User: How can a small helical binder grip a surface where exposed hydrophobic side chains lie among arginines and lysines? The target is UmuC, the error-prone lesion bypass DNA polymerase V of Enterobacteriaceae.

Its sequence is: MAVFSSNYTLYASMSARFAAVVESLSSRVEQYSIDELFVDCRGMETAMNLEAFGHQLRREVQRHTTLTCGVGVSFTKTLAKLCNHAAKTWPATRGVVALTDERRLHKLMAILPAAEVWGVGRRISARLETMGIRTALDLMRADTRFIRSNFSVTLERTVRELRGEICFGLDENPATKQQIGEHEKPRGSHRMMPSTGVKITTIIS

The 73-residue minibinder starts as: DDDDGMSPEERMDRLLDALETFINVVFETAKDDPELARRLYREFERAARTMSATESERLAAEKLREYRRRKGQ

Model: It has to cover the nonpolar patches while leaving nearby charges either paired or in water. The binder's first helix runs past target Arg103, Arg104, Lys107 and Ile111, and also meets a loop carrying target Trp90, Ala92 and Arg94. All structures and outcomes here are model predictions, untested by experiment.

User: The starting design is the baseline. What about D1E with P34Y? Binder Asp1 grazes target Arg94, and Pro34, in the second helix, grazes target Glu129.

Model: Predicted affinity is lower. Glu1 forms a salt bridge with target Arg94, while Tyr34 hydrogen-bonds to the backbone of target Glu129 and rests against Thr130 and Arg134. Binder Phe44 loses target Ile111, however, so the peripheral gains may come at the center's expense.

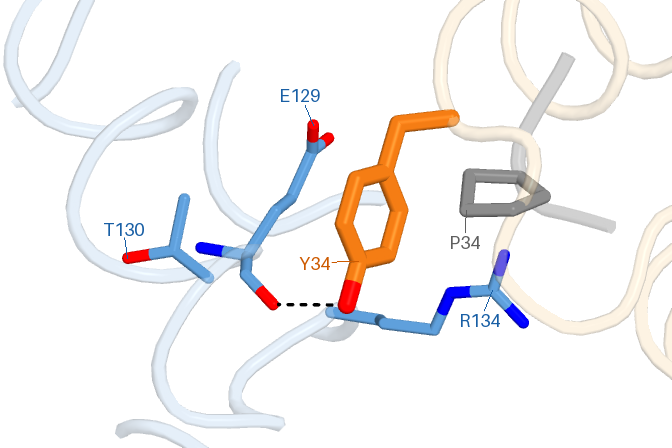
P34Y near target Glu129, Thr130 and Arg134, with the old side chain gray, the new one orange and target residues blue. Only one of the repeated predictions is pictured each time, with dashes for its possible hydrogen bonds; the text follows the consensus of the predictions, so the two can differ.

User: And L15I? Binder Leu15, in the first helix, lies against target Ala92.

Model: This swap is predicted to diminish binding. Ile15 touches target Ala92 and Thr93, but binder Asp2 loses target Arg94 and binder Phe44 loses target Ile111. Isoleucine branches closer to the backbone than leucine, which may change how the helix sits.

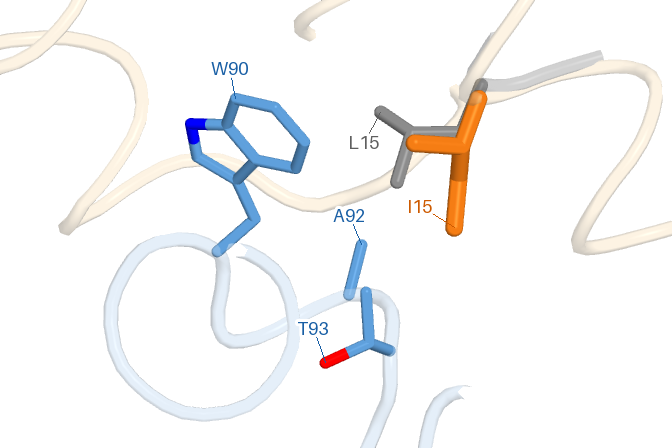
L15I beside target Trp90, Ala92 and Thr93.

User: What about P34K with R49V, both in the second helix? Binder Pro34 skims target Glu129, and Arg49 skims target Thr89 and Pro91.

Model: The pair is computed to be unfavorable. Lys34 forms no salt bridge with target Glu129, and Val49 only brushes target Ala92. Binder Phe27 and Phe44 lose target Thr135 and Ile111, respectively, and neither new side chain seems to compensate.

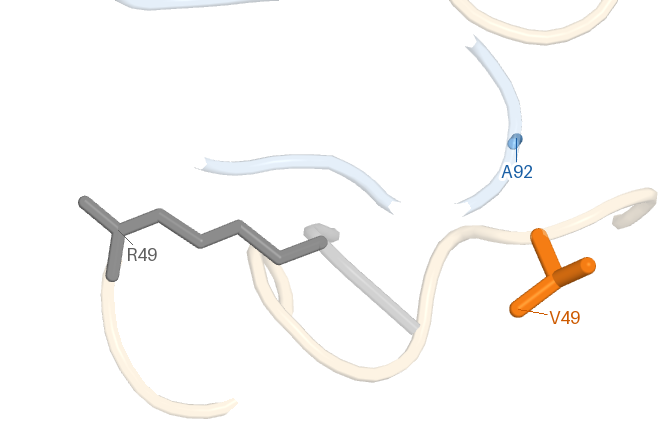
R49V near target Ala92, with the old binder overlaid on the new pose.

User: Suppose L15I comes with R49M, replacing the leucine on target Ala92 and the arginine near target Thr89 and Pro91?

Model: This mutant has lower predicted affinity. Ile15 again adds target Thr93, while Met49 hardly reaches target Ala92. Other contacts shuffle, with binder Glu45 gaining a hydrogen bond to target Trp90 and binder Tyr41 losing target Pro113. L15I is unfavorable alone, so methionine need not be the cause.

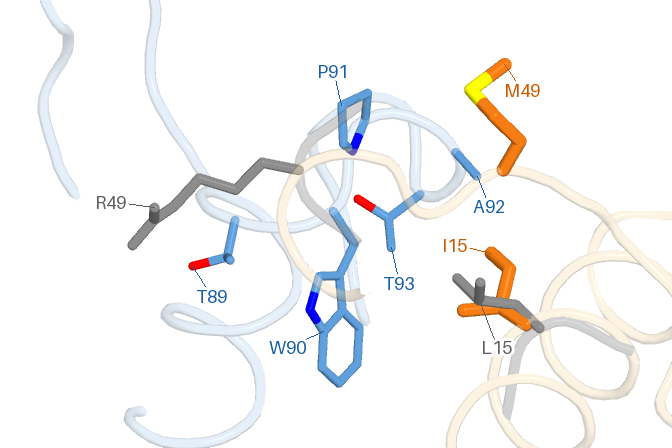
L15I and R49M with target Thr89, Trp90, Pro91, Ala92 and Thr93.

User: What happens with E20L and R58A? Binder Glu20, in the first helix, leans on target Ile111, while Arg58, in the third, has no lasting target contact.

Model: Together they are predicted to boost binding, and both enter the baseline. Leu20 covers target Ala110 and Ile111, and binder Ala48 now meets target Trp90. Leucine probably suits this nonpolar patch better than a carboxylate, which is costly to take out of water. Ala58 stays off the target, though an indirect contribution remains possible.

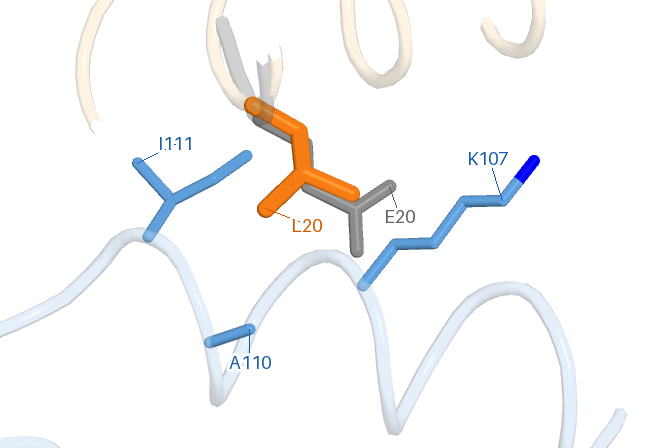
E20L beside target Lys107, Ala110 and Ile111.

User: How about R49P with M51F? Binder Arg49 brushes target Thr89 and Pro91, and Met51, in the following loop, brushes target Pro91 and Ala92.

Model: Predicted affinity falls below the new baseline's. Pro49 sits against target Ala92, but Phe51 finds no stable partner. Binder Arg11 loses target Arg94, and binder Ala48 loses target Trp90. Proline may distort the end of the helix, though either swap could be responsible.

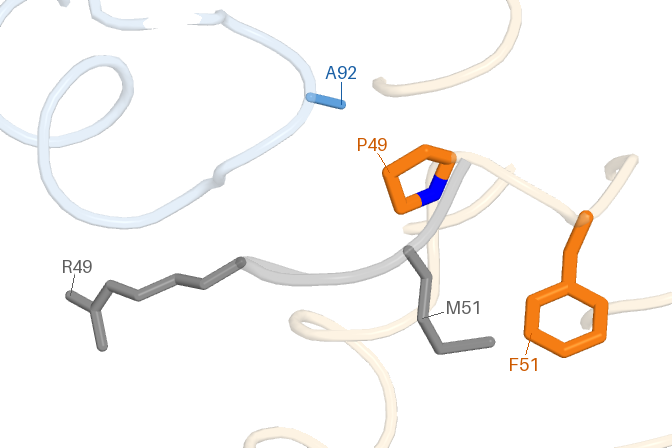
R49P and M51F near target Ala92, with the old binder overlaid on the new pose.

User: And R11K with S52A? Binder Arg11, in the first helix, lies against target Arg94 despite their like charges, and loop residue Ser52 grazes target Ala92.

Model: The combination is computed to be strongly unfavorable. Lys11 has no persistent target contact, and Ala52 still grazes target Ala92. These modest changes do not explain so large a drop, or show which swap causes it.

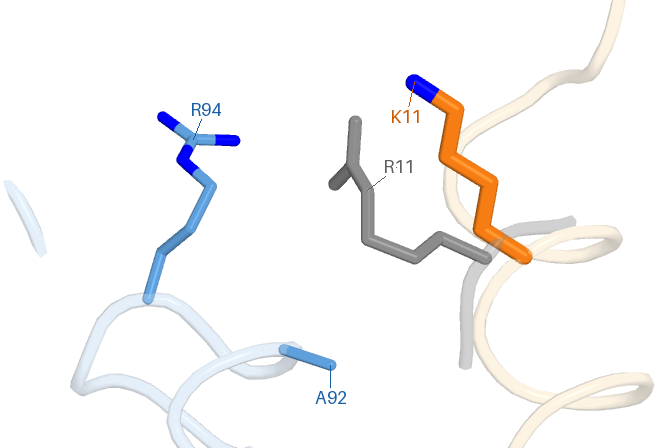
R11K near target Ala92 and Arg94.

User: What does D13F do? Binder Asp13, in the first helix, makes salt bridges with target Arg103 and Arg104.

Model: It is predicted to diminish binding sharply. The mutant has no reliable modelled placement, so Phe13's contacts are uncertain. The likely problem is that a bulky, uncharged ring cannot replace the acid that pairs with these arginines.

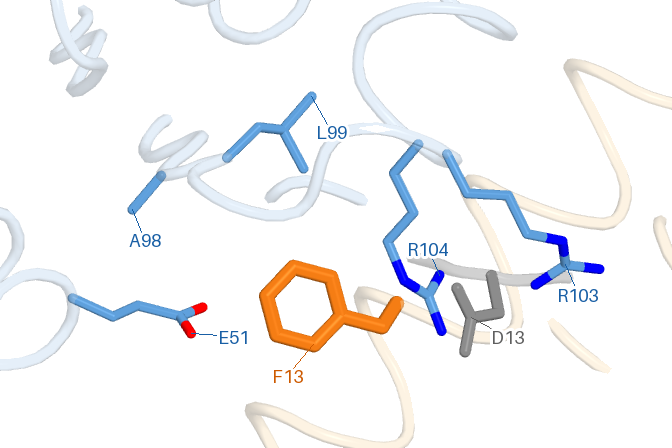
D13F with target Glu51, Ala98, Leu99, Arg103 and Arg104.

User: And L19A? Binder Leu19, in the first helix, touches target Trp90 and Ile111.

Model: Predicted affinity is lower with alanine. Ala19 keeps target Ile111 but no longer reaches Trp90, and binder Phe44 and Ala48 lose their contacts with that same patch. Although binder Leu15 picks up target Trp90, a methyl group is probably too small to fill the space leucine leaves.

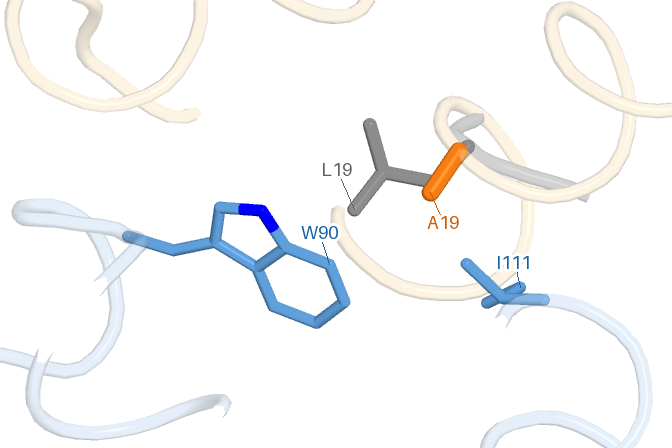
L19A beside target Trp90 and Ile111.

User: How does L15I fare on the current baseline, where binder Leu15 still rests on target Ala92?

Model: Here it is computed to be highly unfavorable. Ile15 again touches target Ala92 and Thr93, while binder Phe44 loses target Ile111 and binder Ala48 loses target Trp90. The recurring pattern suggests that shape matters here, beyond hydrophobicity.

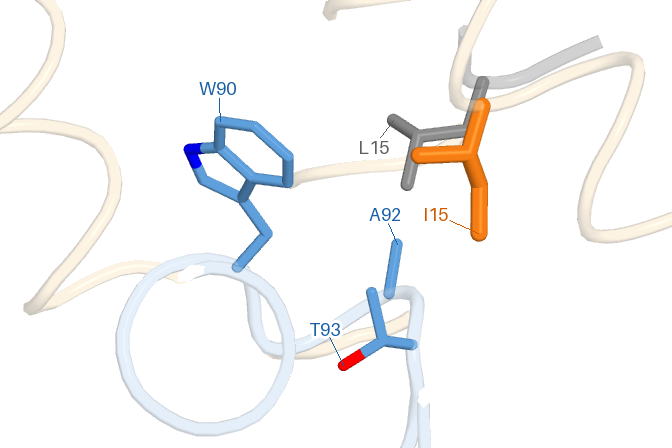
L15I with target Trp90, Ala92 and Thr93.

User: What about R49D alone? Binder Arg49 makes only glancing contact with target Thr89 and Pro91.

Model: Predicted affinity is much lower. Asp49 lies against target Pro91 and hydrogen-bonds to the backbone of target Ala92, but binder Arg11, Tyr41 and Ala48 lose target Arg94, Pro113 and Trp90, respectively. Replacing the arginine may shift the binder, gaining a local fit while loosening the wider interface.

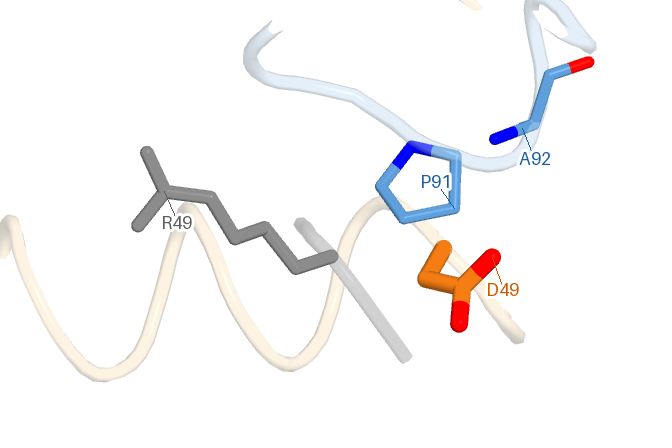
R49D near target Pro91 and Ala92, with the old binder overlaid on the new pose.

User: And G5D with E9D? Binder Gly5, in the opening loop, has no regular target partner, and Glu9, in the first helix, just reaches target Arg104.

Model: This pair is predicted to boost binding greatly, and both swaps join the baseline. Asp9 nestles against target Arg104 with a salt bridge and a backbone hydrogen bond, despite nearing the like charge of target Glu51. Binder Arg11 gains a hydrogen bond to the backbone of target Ala92. The shorter acid may fit the arginine better, but Asp5, though it stays off the target, could also contribute.

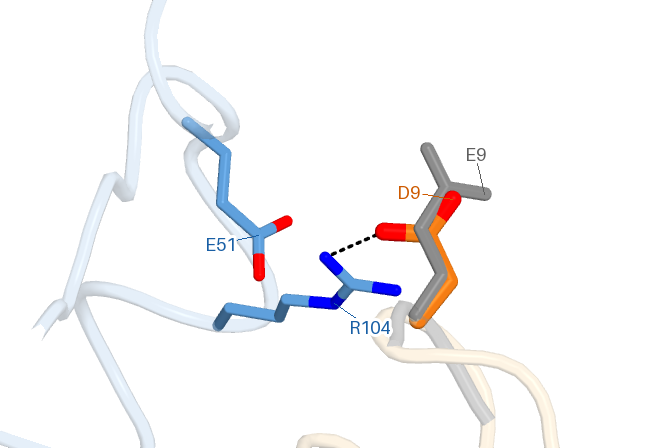
E9D beside target Glu51 and Arg104.

User: What about R11V, given that binder Arg11 now bonds to target Ala92 and lies against target Arg94?

Model: Predicted affinity is essentially unchanged, and the baseline keeps arginine. Val11 only skims target Ala92, while binder Met12 gains target Arg104 and binder Leu15 replaces Ala48 on target Trp90. Relief of charge repulsion may offset the lost hydrogen bond. Arg11 appears dispensable in this setting.

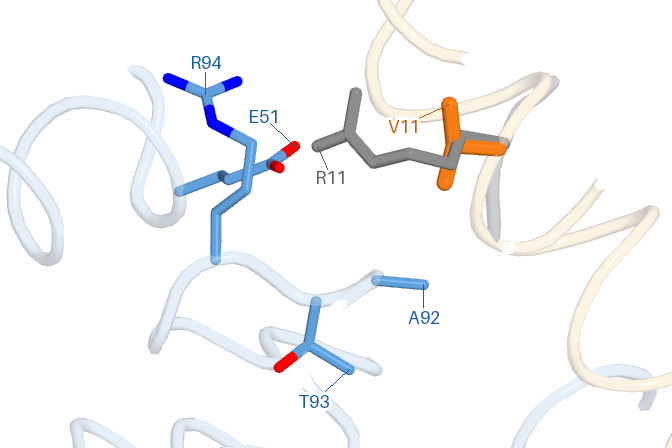
R11V with target Glu51, Ala92, Thr93 and Arg94.

User: And D4E with R49I? In this baseline, binder Asp4, in the opening loop, forms a salt bridge with target Arg94, and Arg49 rests on target Thr89.

Model: The mutant is computed to be very unfavorable. Neither new residue holds on to the target, and binder Asp9 and Arg11 lose their hydrogen bonds with target Arg104 and Ala92. Keeping the negative charge does not preserve the salt bridge here, though either swap may have disturbed the fit.

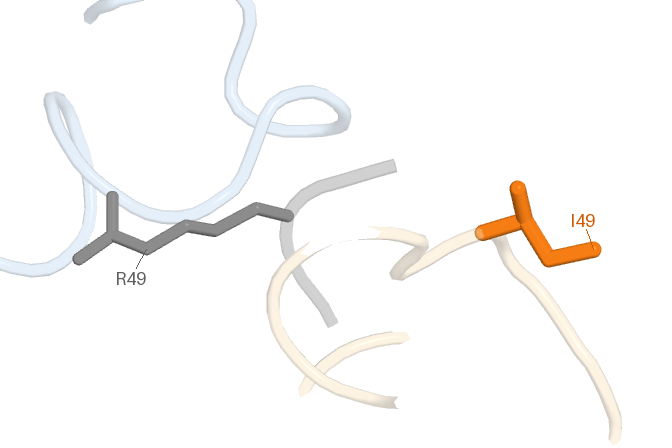
R49I, with the old binder overlaid on the new pose and no target residue close enough to draw.

User: What if D4N comes with F44Y? Binder Asp4 pairs with target Arg94, and Phe44, in the second helix, touches target Ile111.

Model: Predicted affinity drops steeply. Asn4 offers target Arg94 only a neutral hydrogen bond. Tyr44 leaves target Ile111 and grazes Trp90, which binder Ala48 loses. The missing charge or the hydroxyl near a nonpolar patch could be costly, despite added salt bridges to target Glu116 and Glu129.

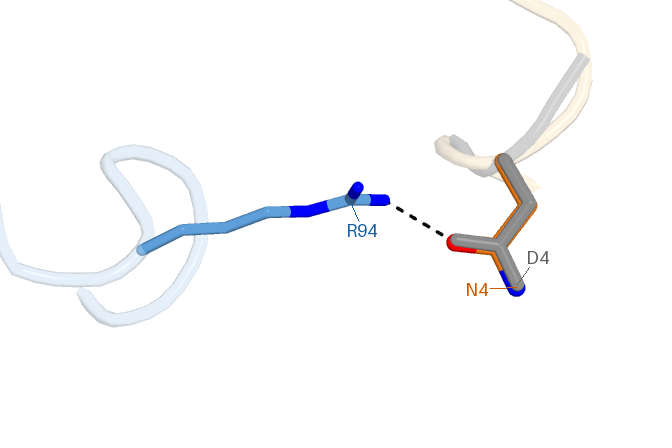
D4N beside target Arg94.

User: How about D4W with R49Y, replacing the acid on target Arg94 and the arginine on target Thr89?

Model: These swaps are predicted to diminish binding severely. Trp4 scarcely meets target Arg94, while Tyr49 lies against target Thr89 and Trp90. The added aromatic contact may not repay the lost salt bridge, but the swaps' effects cannot be separated.

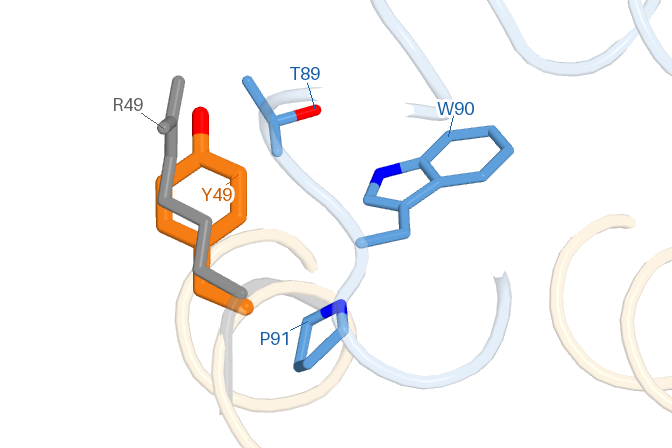
R49Y near target Thr89, Trp90 and Pro91.

User: And D9H with D17S? In the first helix, binder Asp9 and Asp17 form salt bridges with target Arg104 and Lys107, respectively.

Model: The result is far lower predicted affinity. His9 still touches target Arg104 and Ser17 hydrogen-bonds to target Lys107, but the salt bridges are gone, and binder Met12 loses target Leu99. This basic stretch probably needs opposite charges more than polar contact alone.

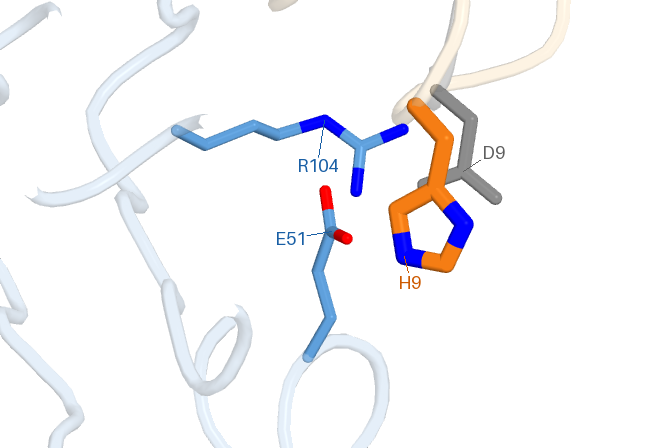
D9H beside target Glu51 and Arg104.

User: What about F27R? Binder Phe27, in the first helix, rests against target Arg134.

Model: Predicted affinity is higher, and the swap enters the baseline. Arg27 hydrogen-bonds to the backbone of target Ala110 and Ile111, although binder Phe44 loses target Ile111. Arginine's long side chain probably reaches exposed carbonyls at the end of that target helix, to which phenylalanine cannot donate hydrogen bonds.

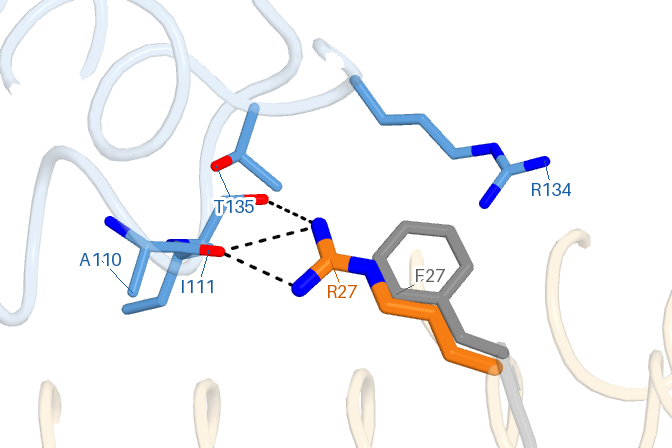
F27R with target Ala110, Ile111, Arg134 and Thr135.

User: Which design comes out best overall?

Model: The one carrying G5D, E9D, E20L, F27R and R58A. Its predicted affinity is much higher than the starting design's, and its interface is modelled with confidence.

Its sequence is: DDDDDMSPDERMDRLLDALLTFINVVRETAKDDPELARRLYREFERAARTMSATESEALAAEKLREYRRRKGQ

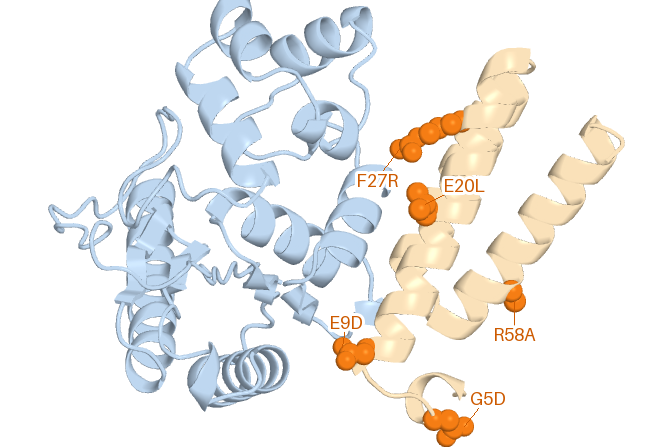
The final complex, with the target pale blue, the binder pale orange and side chains that differ from the start as orange spheres.

User: So what does this target want from a binder?

Model: The predictions favor a helix that presents acids beside a hydrophobic strip. Binder Asp9, Asp13 and Asp17 pair with the basic stretch of target Arg103, Arg104 and Lys107, while binder Asp4 meets target Arg94. Of these acids, only Asp13 is tested alone.

Leucines at binder positions 15, 16, 19 and 20 cover target Trp90, Ala92, Leu108, Ala110 and Ile111, with binder Met12 on target Val97 and Leu99 and binder Ala48 on target Trp90. At binder position 27, the predictions favor a long hydrogen-bond donor that reaches the target backbone, while position 11 tolerates valine.

They argue against neutralizing the acids, putting isoleucine at binder position 15 or shrinking Leu19. Binder Arg49 also looks worth keeping, since every mutant replacing it has lower predicted affinity, though most carry another swap. New contacts at the rim are best judged by whether the hydrophobic strip and its neighboring salt bridges stay in place.